The site studied here, on a peptidyl-prolyl cis-trans isomerase from Thiotrichaceae, mixes aromatic and aliphatic side chains with carboxylates and exposed backbone. A binder has to cover the greasy surface without stripping water from polar groups that it cannot partner. All structures and changes in binding described here come from computation, with no measurement to confirm them.

Target sequence: MHRTIQNNSQIRWRYRLLLANGELFEANENEQGDTLHLGQDEIHPNLESVLPGLSEGEEVRFLISAEEAFGARDSDAIQTLSLSGFPGNQTPQPDQIISFTLPSGQEVPGHIMAVSADSVTVDFNHPLAGHNIVLEVEILEILE

Starting nanobody: EVQLVESGGGLVQAGGSLRLSCVASGITIYYGKMAWYRQPPGNERDWVATISAIFKSYADSVKGRFTVSRDNAKNTLYLQMNSLEPEDTATYYCWDDENDIWGQGTLVTVSS

In silico complex, binder last:
């Protein structure tokens, strides 16, 4: 009888992180997998919570709600900026992700949601905030 | 101008701790894959740690002692190094996968 993953287990695993529409967002591509030590802040905690109880060799697909994954989108992080404030050599386009320098000097990524004649709506949320996601896991080995 | 600049290296006694920083400019670190590598004196560059959007991974030699993290608001990648050993002596480099860009490195020396 194989052990199951516990809250502090060490495992070797592969994963795929998908948007609800099936689009791949991230995966480990190492054929041998990666080592993960649970309880050590090595995986996003809301995703970590689905792993205890799984067995070596198991392949599992989890549907994780936005609230339980990366959270709801923060409406305060969606801002409308003047188009005149963008570099004059390019007009931003919907769905672009571009770097912004805030008045504080911080650099942050922003997702261009919409462009109008004089303004641009930019979403500064985590790209997965507000999304239901699918986490596909393969447990290659339980090490400890 | 696109740069990664490491800092925080120095001389530390065995058992001590250091935190390295890697500040990105001209690129945005945006939940993509970044990594720390190290080059011990007279040796090749070895992988140390990787961070991606949901996951962190570590070389066996540093697991449990080193922690990678990042602060997207400060465009900075960190490596917290605890329980340092003389074999951790190396020049440490950060690397950005998307742009295949390396920093110039910061030297860490661990004395016994």
């Amino acid at each position: 009888m194989h052990r199951t993953i516990q809250n502090n287990s060490q495992i070797r695993w592969r994963y795929r992180l998908l948007l609800a529409n099936g689009e791949l967002f991230e995966a480990n591509e190492n054929e041998q997998g990666d080592t993960l030590h649970l309880g050590q802040d090595e995986i996003h905690p809301n995703l970590e919570s689905v792993l205890p109880g799984l067995s070596e060799g198991e392949e599992v697909r989890f549907l994780i709600s936005a609230e339980e994954a990366f959270g709801a989108r923060d409406s305060d992080a969606i801002q409308t900026l003047s188009l005149s404030g963008f570099p004059g050599n390019q007009t931003p386009q919907p769905d672009q992700i571009i770097s912004f320098t805030l008045p504080s000097g911080q650099e942050v990524p922003g997702h261009i949601m919409a462009v109008s004649a004089d303004s641009v709506t930019v979403d500064f949320n985590h790209p997965l905030a507000g999304h239901n996601i699918v986490l596909e896991v393969e447990i290659l080995e339980i090490l400890e | 101008e696109v740069q990664l600049v490491e800092s925080g290296g120095g001389l530390v006694q065995a058992g001590g701790s250091l935190r390295l920083s890697c500040v990105a400019s001209g690129i945005t670190i945006y939940y993509g894959k970044m990594a720390w590598y190290r080059q011990p004196p007279g040796n090749e560059r070895d992988w140390v740690a990787t961070i991606s959007a949901i996951f962190k991974s570590y070389a066996d030699s540093v697991k449990g002692r080193f922690t990678v993290s990042r602060d997207n608001a400060k465009n900075t990648l960190y490596l917290q190094m605890n329980s340092l050993e003389p074999e951790d002596t190396a020049t440490y480099y950060c690397w950005d996968d998307e742009n295949d860009i390396w920093g110039q490195g910061t030297l860490v020396t661990v004395s016994s």

Residues are numbered sequentially along each chain, not by an antibody scheme. In the starting model, the binder's CDR2 sets Ile54 against target Tyr15 and Leu47, and Phe55 against target Trp13, Tyr15, Asp34 and Leu36. Binder Lys56 and Lys63 form salt bridges with target Asp41 and Glu42 respectively, while the CDR1 tyrosines, Tyr30 and Tyr31, lie around target Pro127. Each mutant is made from, and compared with, the parent, meaning the best binder so far.

## Mutant 1

Phe55Leu with Tyr58His leaves predicted binding essentially unchanged. Leucine keeps target Tyr15 and reaches Ile43, but gives up Trp13, Asp34 and Leu36. Histidine loses the tyrosine's contact with target Glu42. New packing of binder Ala53 against target Phe25 may compensate. Neither mutation is carried forward.

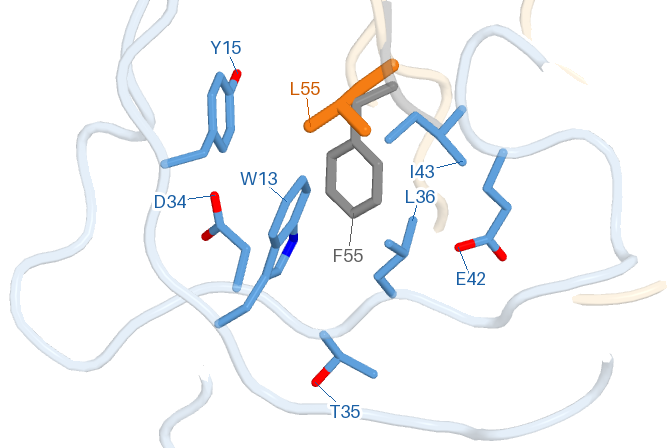
Phe55Leu near target Trp13, Tyr15 and Ile43, with the old side chain gray, the new one orange and target residues blue. Dashes in these pictures mark polar contacts in a single prediction; the text follows the consensus of the predictions, so the two can differ.

## Mutant 2

With Tyr30Met, Ser52Arg and Ala53Asn, computed binding goes down sharply. The parent's small Ser52 hydrogen-bonds to target Tyr15 and Glu26, and arginine may be too long for that space. The mutant cannot be placed reliably on the target, however, so the cause remains open.

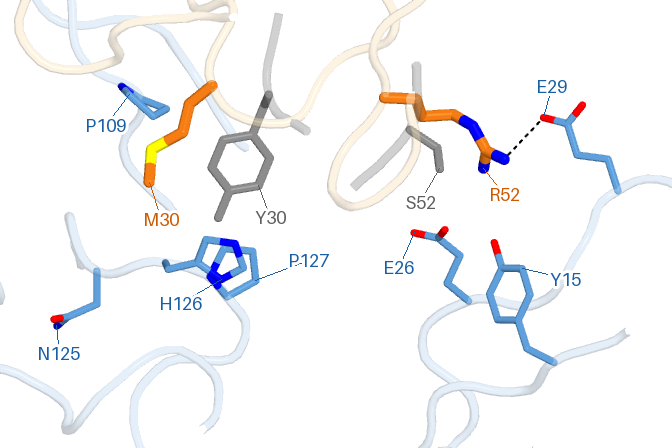
Ser52Arg and Tyr30Met with target Tyr15, Glu26, Pro109 and Pro127.

## Mutant 3

Tyr31His and Ser52Lys greatly reduce predicted binding, and no credible complex emerges. Histidine offers less surface than the tyrosine that lies against target His126 and Pro127. Lysine could in principle pair with target Glu26, but opposite charges help only if the geometry allows.

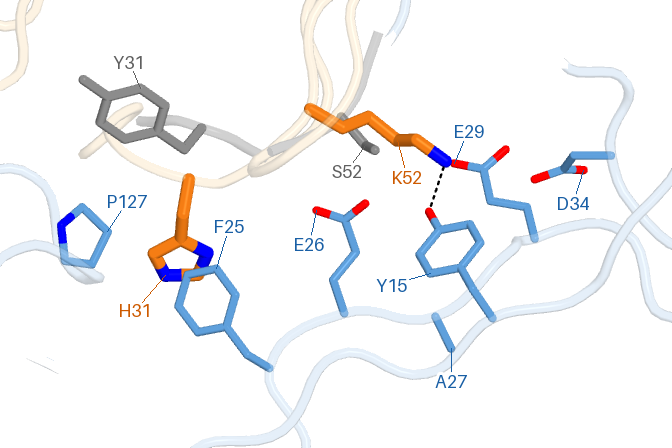
Ser52Lys and Tyr31His with target Tyr15, Glu26 and Pro127.

## Mutant 4

Ile54Val together with Ser57Arg lowers computed binding. Valine removes a carbon from the contact with target Tyr15 and Leu47, while arginine adds bulk where serine meets target Asp34. The bound arrangement is uncertain, and this pair alone cannot separate the two effects.

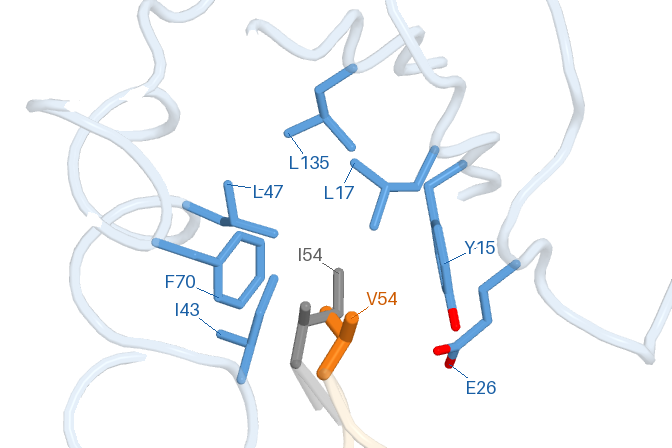
Ile54Val among target Tyr15, Leu17, Leu47 and Phe70.

## Mutant 5

For Ser52Glu with Phe55Lys, predicted binding is reduced. There is no dependable structure, but two costs are plausible: glutamate brings negative charge toward target Glu26, and lysine puts a charge where a ring covered target Trp13 and Leu36.

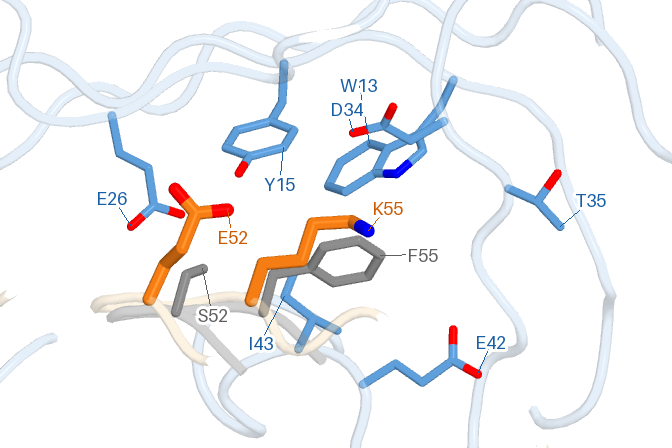
Phe55Lys and Ser52Glu near target Trp13, Tyr15, Glu26 and Asp34.

## Mutant 6

Combining Ser52Asn, Ile54Leu and Phe55Asp sends computed binding far down and leaves the new contacts undefined. Aspartate is a likely liability, since it replaces aromatic packing with a carboxylate next to target Asp34, although the other mutations may share the cost.

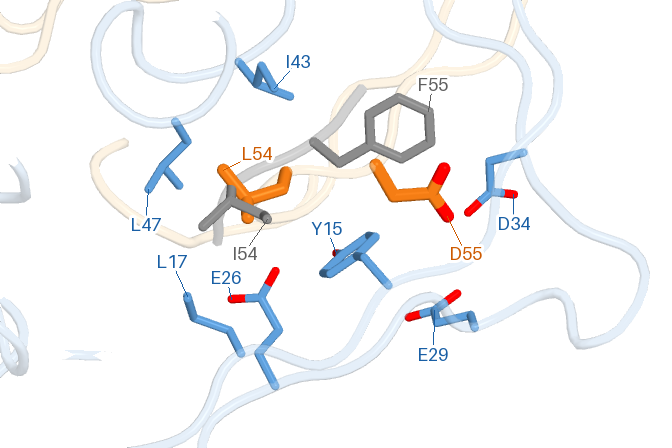
Ile54Leu and Phe55Asp with target Tyr15, Asp34 and Leu47.

## Mutant 7

With Ile54Val alone, predicted binding is about unchanged, and the parent stays. Valine preserves the packing with target Tyr15 and Leu47 and the backbone hydrogen bond to His44. It loses a hydrogen bond to target Glu26 but touches Phe70. This tolerance points to Ser57Arg as the likelier burden in mutant 4.

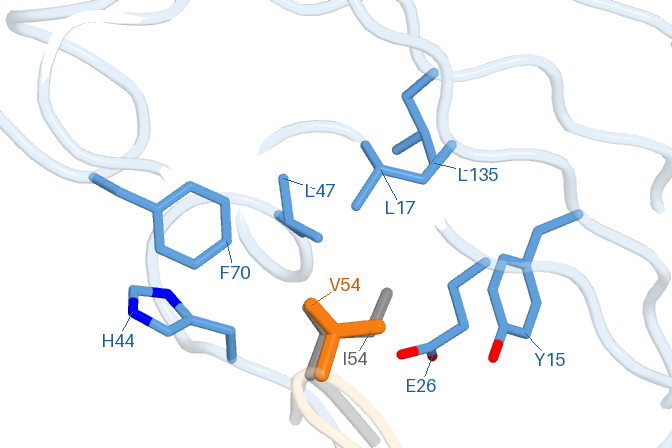
Ile54Val beside target Tyr15, His44, Leu47 and Phe70.

## Mutant 8

Ser52Gly, Phe55Leu and Tyr58Ser bring a large reduction in predicted binding, with no well-defined complex. Leu55 is tolerated in mutant 1, so suspicion falls on its companions. Glycine lacks the hydroxyl that bonds to target Tyr15 and Glu26, and serine cannot cover target Glu42 as a ring does.

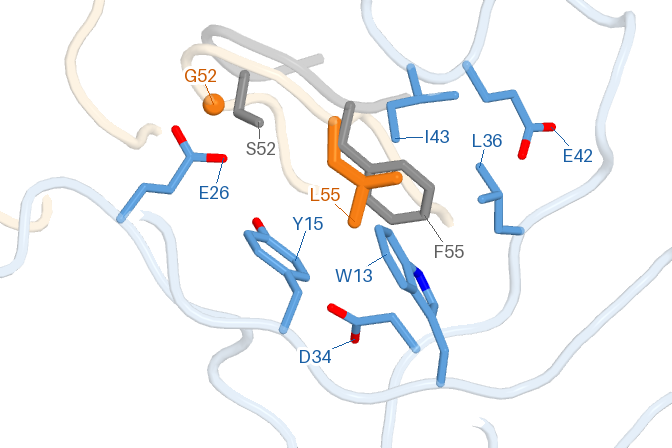
Phe55Leu and Ser52Gly with target Trp13, Tyr15 and Glu26.

## Mutant 9

After Ile27Asn, Tyr30Phe and Ile54Asn, computed binding falls steeply, and the binder's placement is unresolved. Binder Ile27 has no lasting target contact in the parent, and Tyr30 loses only a hydroxyl. The most plausible cost is a polar amide at position 54, facing target Tyr15 and Leu47.

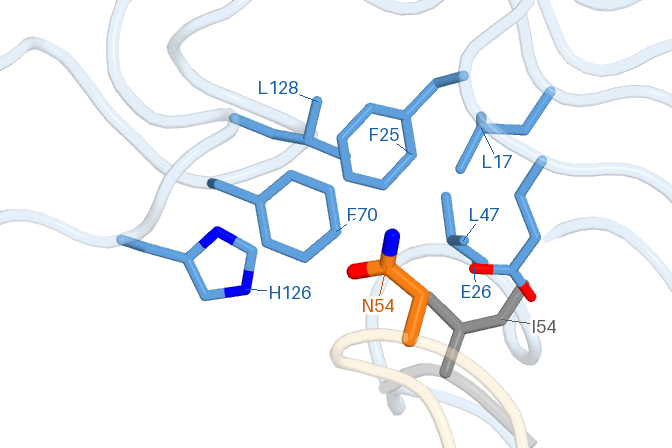
Ile54Asn among target Leu17, Phe25, Leu47 and Phe70.

## Mutant 10

Ile54Leu on its own reduces predicted binding. The two side chains match in size and are similarly hydrophobic, which suggests that the surface at target Tyr15 and Leu47 selects for shape. Isoleucine and the tolerated valine branch at the beta carbon, whereas leucine branches one carbon farther out. No trustworthy model is available to check this.

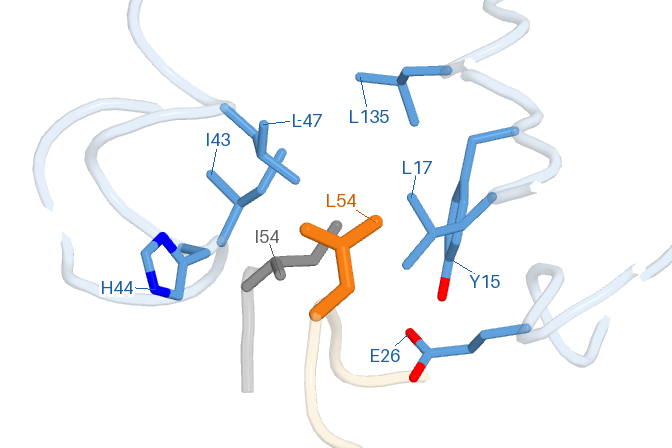
Ile54Leu near target Tyr15, Leu17, His44 and Leu47.

## Mutant 11

Lys33Arg improves predicted binding. Lysine has no stable partner on the target, but arginine forms a salt bridge with target Asp34, hydrogen-bonds to Tyr15 and rests against Glu26 and Asn28. Its longer reach and broad guanidinium group probably let it engage several groups at once. Although binder Lys56 loses its salt bridge to target Asp41, this mutant becomes the parent.

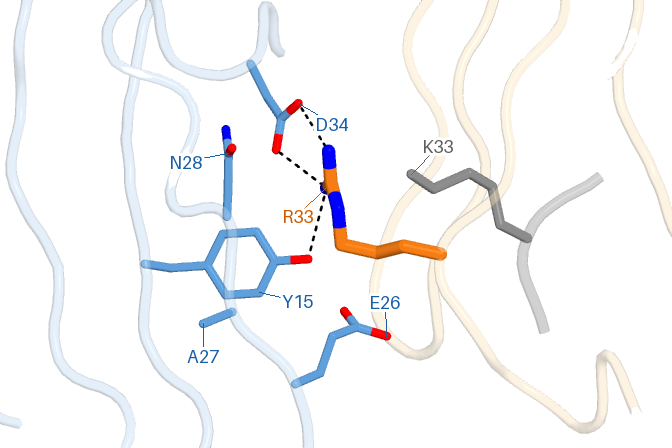
Lys33Arg with target Tyr15, Glu26, Asn28 and Asp34.

## Mutant 12

With Arg33Gly, Ser52Lys and Ile54Gly, computed binding goes far down, and no convincing complex forms. The glycines remove both the arginine's polar network and the packing against target Tyr15, Leu47 and Phe70. Those losses could suffice, whatever the lysine contributes.

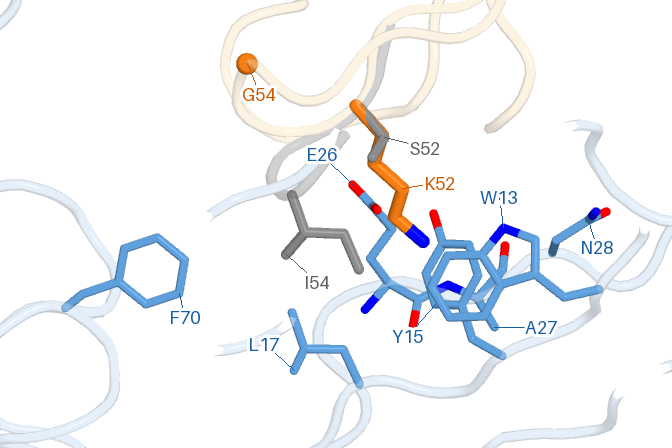
Ile54Gly and Ser52Lys, laid onto the parent's pose, near target Tyr15, Glu26 and Phe70.

## Mutant 13

When Thr28Ala, Ser52Asn and Ala53Glu are combined, computed binding goes up. Glu53 keeps the backbone hydrogen bond to target Glu26, adds packing with Phe25, Phe70 and His126, and hydrogen-bonds to that histidine. Its methylenes and polar tip seem suited to this mixed surface, though its contribution is not isolated. Binder Asn52 touches target Glu26 without serine's hydrogen bonds, and binder residue 28 shifts from target Ile97 to Pro109. All three mutations are carried forward.

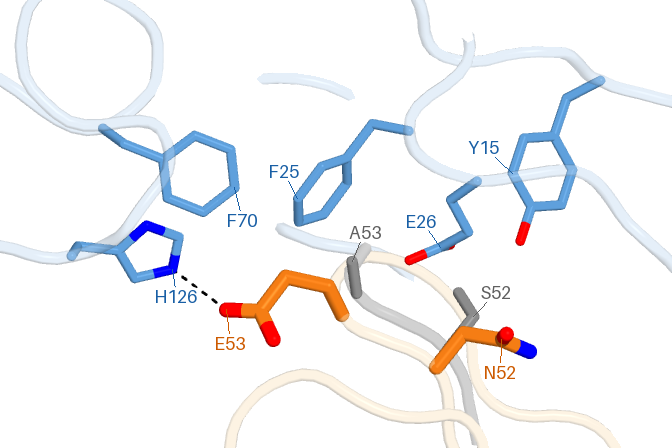
Ala53Glu and Ser52Asn with target Phe25, Glu26, Phe70 and His126.

## Mutant 14

Lys56Asn lowers predicted binding. The backbone hydrogen bond to target Glu42 survives, but the packing against that residue and the salt bridge to target Asp41 disappear. A long, positive side chain appears to suit this acidic loop. The bridge may not be the whole reason, since mutants 1 and 11 lose it without a net penalty.

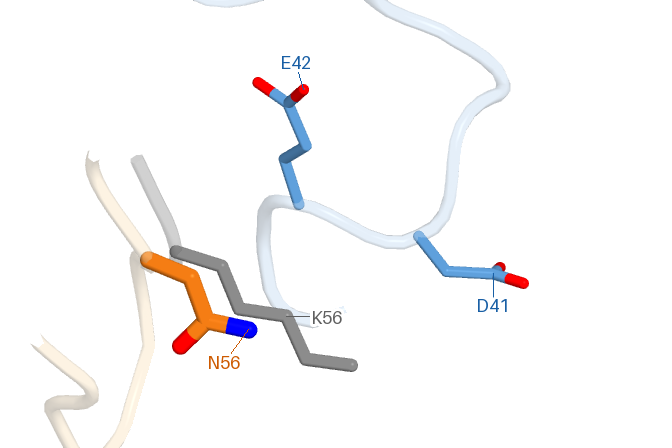
Lys56Asn beside target Asp41 and Glu42.

## Mutant 15

With Tyr30Ala and Glu98Asp, predicted binding is improved, and both pass into the parent. Alanine still meets target Pro109, while binder Ala28 gains contact with target Ile98 and Ser99. Removing the ring may let CDR1 settle against that strand. Binder residue 98 has no persistent target contact before or after, so contacts cannot explain any part it plays.

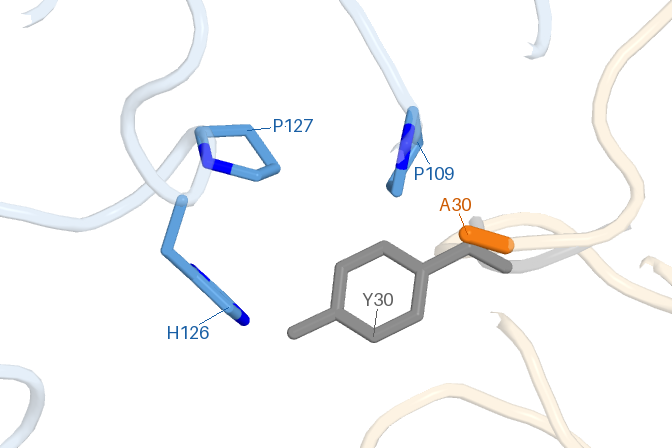
Tyr30Ala near target Pro109, His126 and Pro127.

## Mutant 16

Arg33Lys, Ile54Tyr and Asp97Phe strongly reduce computed binding, leaving no reliable structure. Tyrosine probably overfills the space between target Tyr15, Leu17, His44 and Leu47, and lysine reverses an earlier gain. Any relief from removing binder Asp97, which sits near the like charge of target Glu29, is outweighed. The parent is retained.

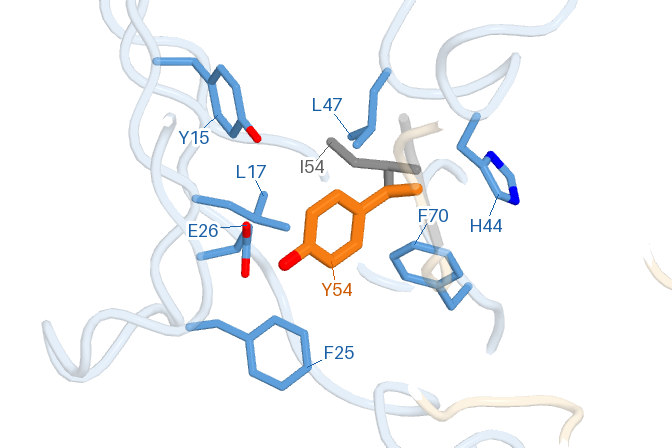
Ile54Tyr among target Tyr15, Leu17, His44 and Leu47.

## The resulting design

The best design is mutant 15, whose predicted binding is greatly improved over the start and whose interface is modelled with confidence. It carries Thr28Ala, Tyr30Ala, Lys33Arg, Ser52Asn, Ala53Glu and Glu98Asp.

Final sequence: EVQLVESGGGLVQAGGSLRLSCVASGIAIAYGRMAWYRQPPGNERDWVATINEIFKSYADSVKGRFTVSRDNAKNTLYLQMNSLEPEDTATYYCWDDDNDIWGQGTLVTVSS

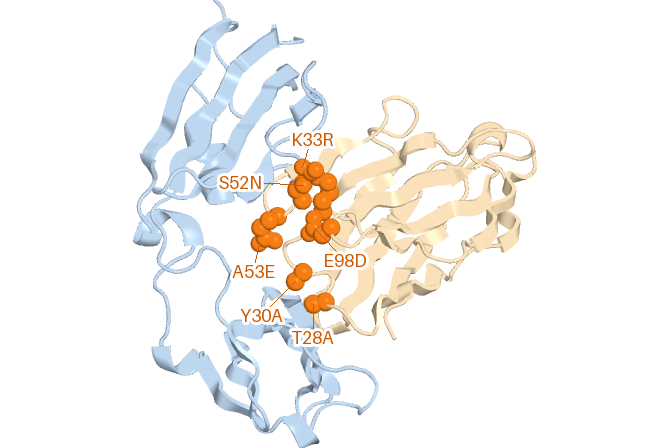
The whole final complex, with the target pale blue, the binder pale orange and side chains that differ from the start as orange spheres.

The predictions favor a closely fitted hydrophobic center in the binder's CDR2. Position 54 does best with isoleucine or valine against target Tyr15 and Leu47, its backbone bonded to target His44. Position 55 suits phenylalanine, with leucine apparently tolerated.

Around that center they favor long, charged side chains: Arg33 toward target Glu29 or Asp34, and Lys56 and Lys63 toward target Asp41 and Glu42. Combined mutations also support binder Glu53 at target His126, asparagine at binder position 52, and alanines at 28 and 30, with binder Tyr31 covering target Ile97, Pro109, His126 and Pro127.

The clearest changes to avoid are Ile54Leu and Lys56Asn, each tested alone. Less directly, the predictions disfavor glycine, polar or aromatic residues at binder position 54, charge at 55, glycine or long charged residues at 52, and arginine at 57.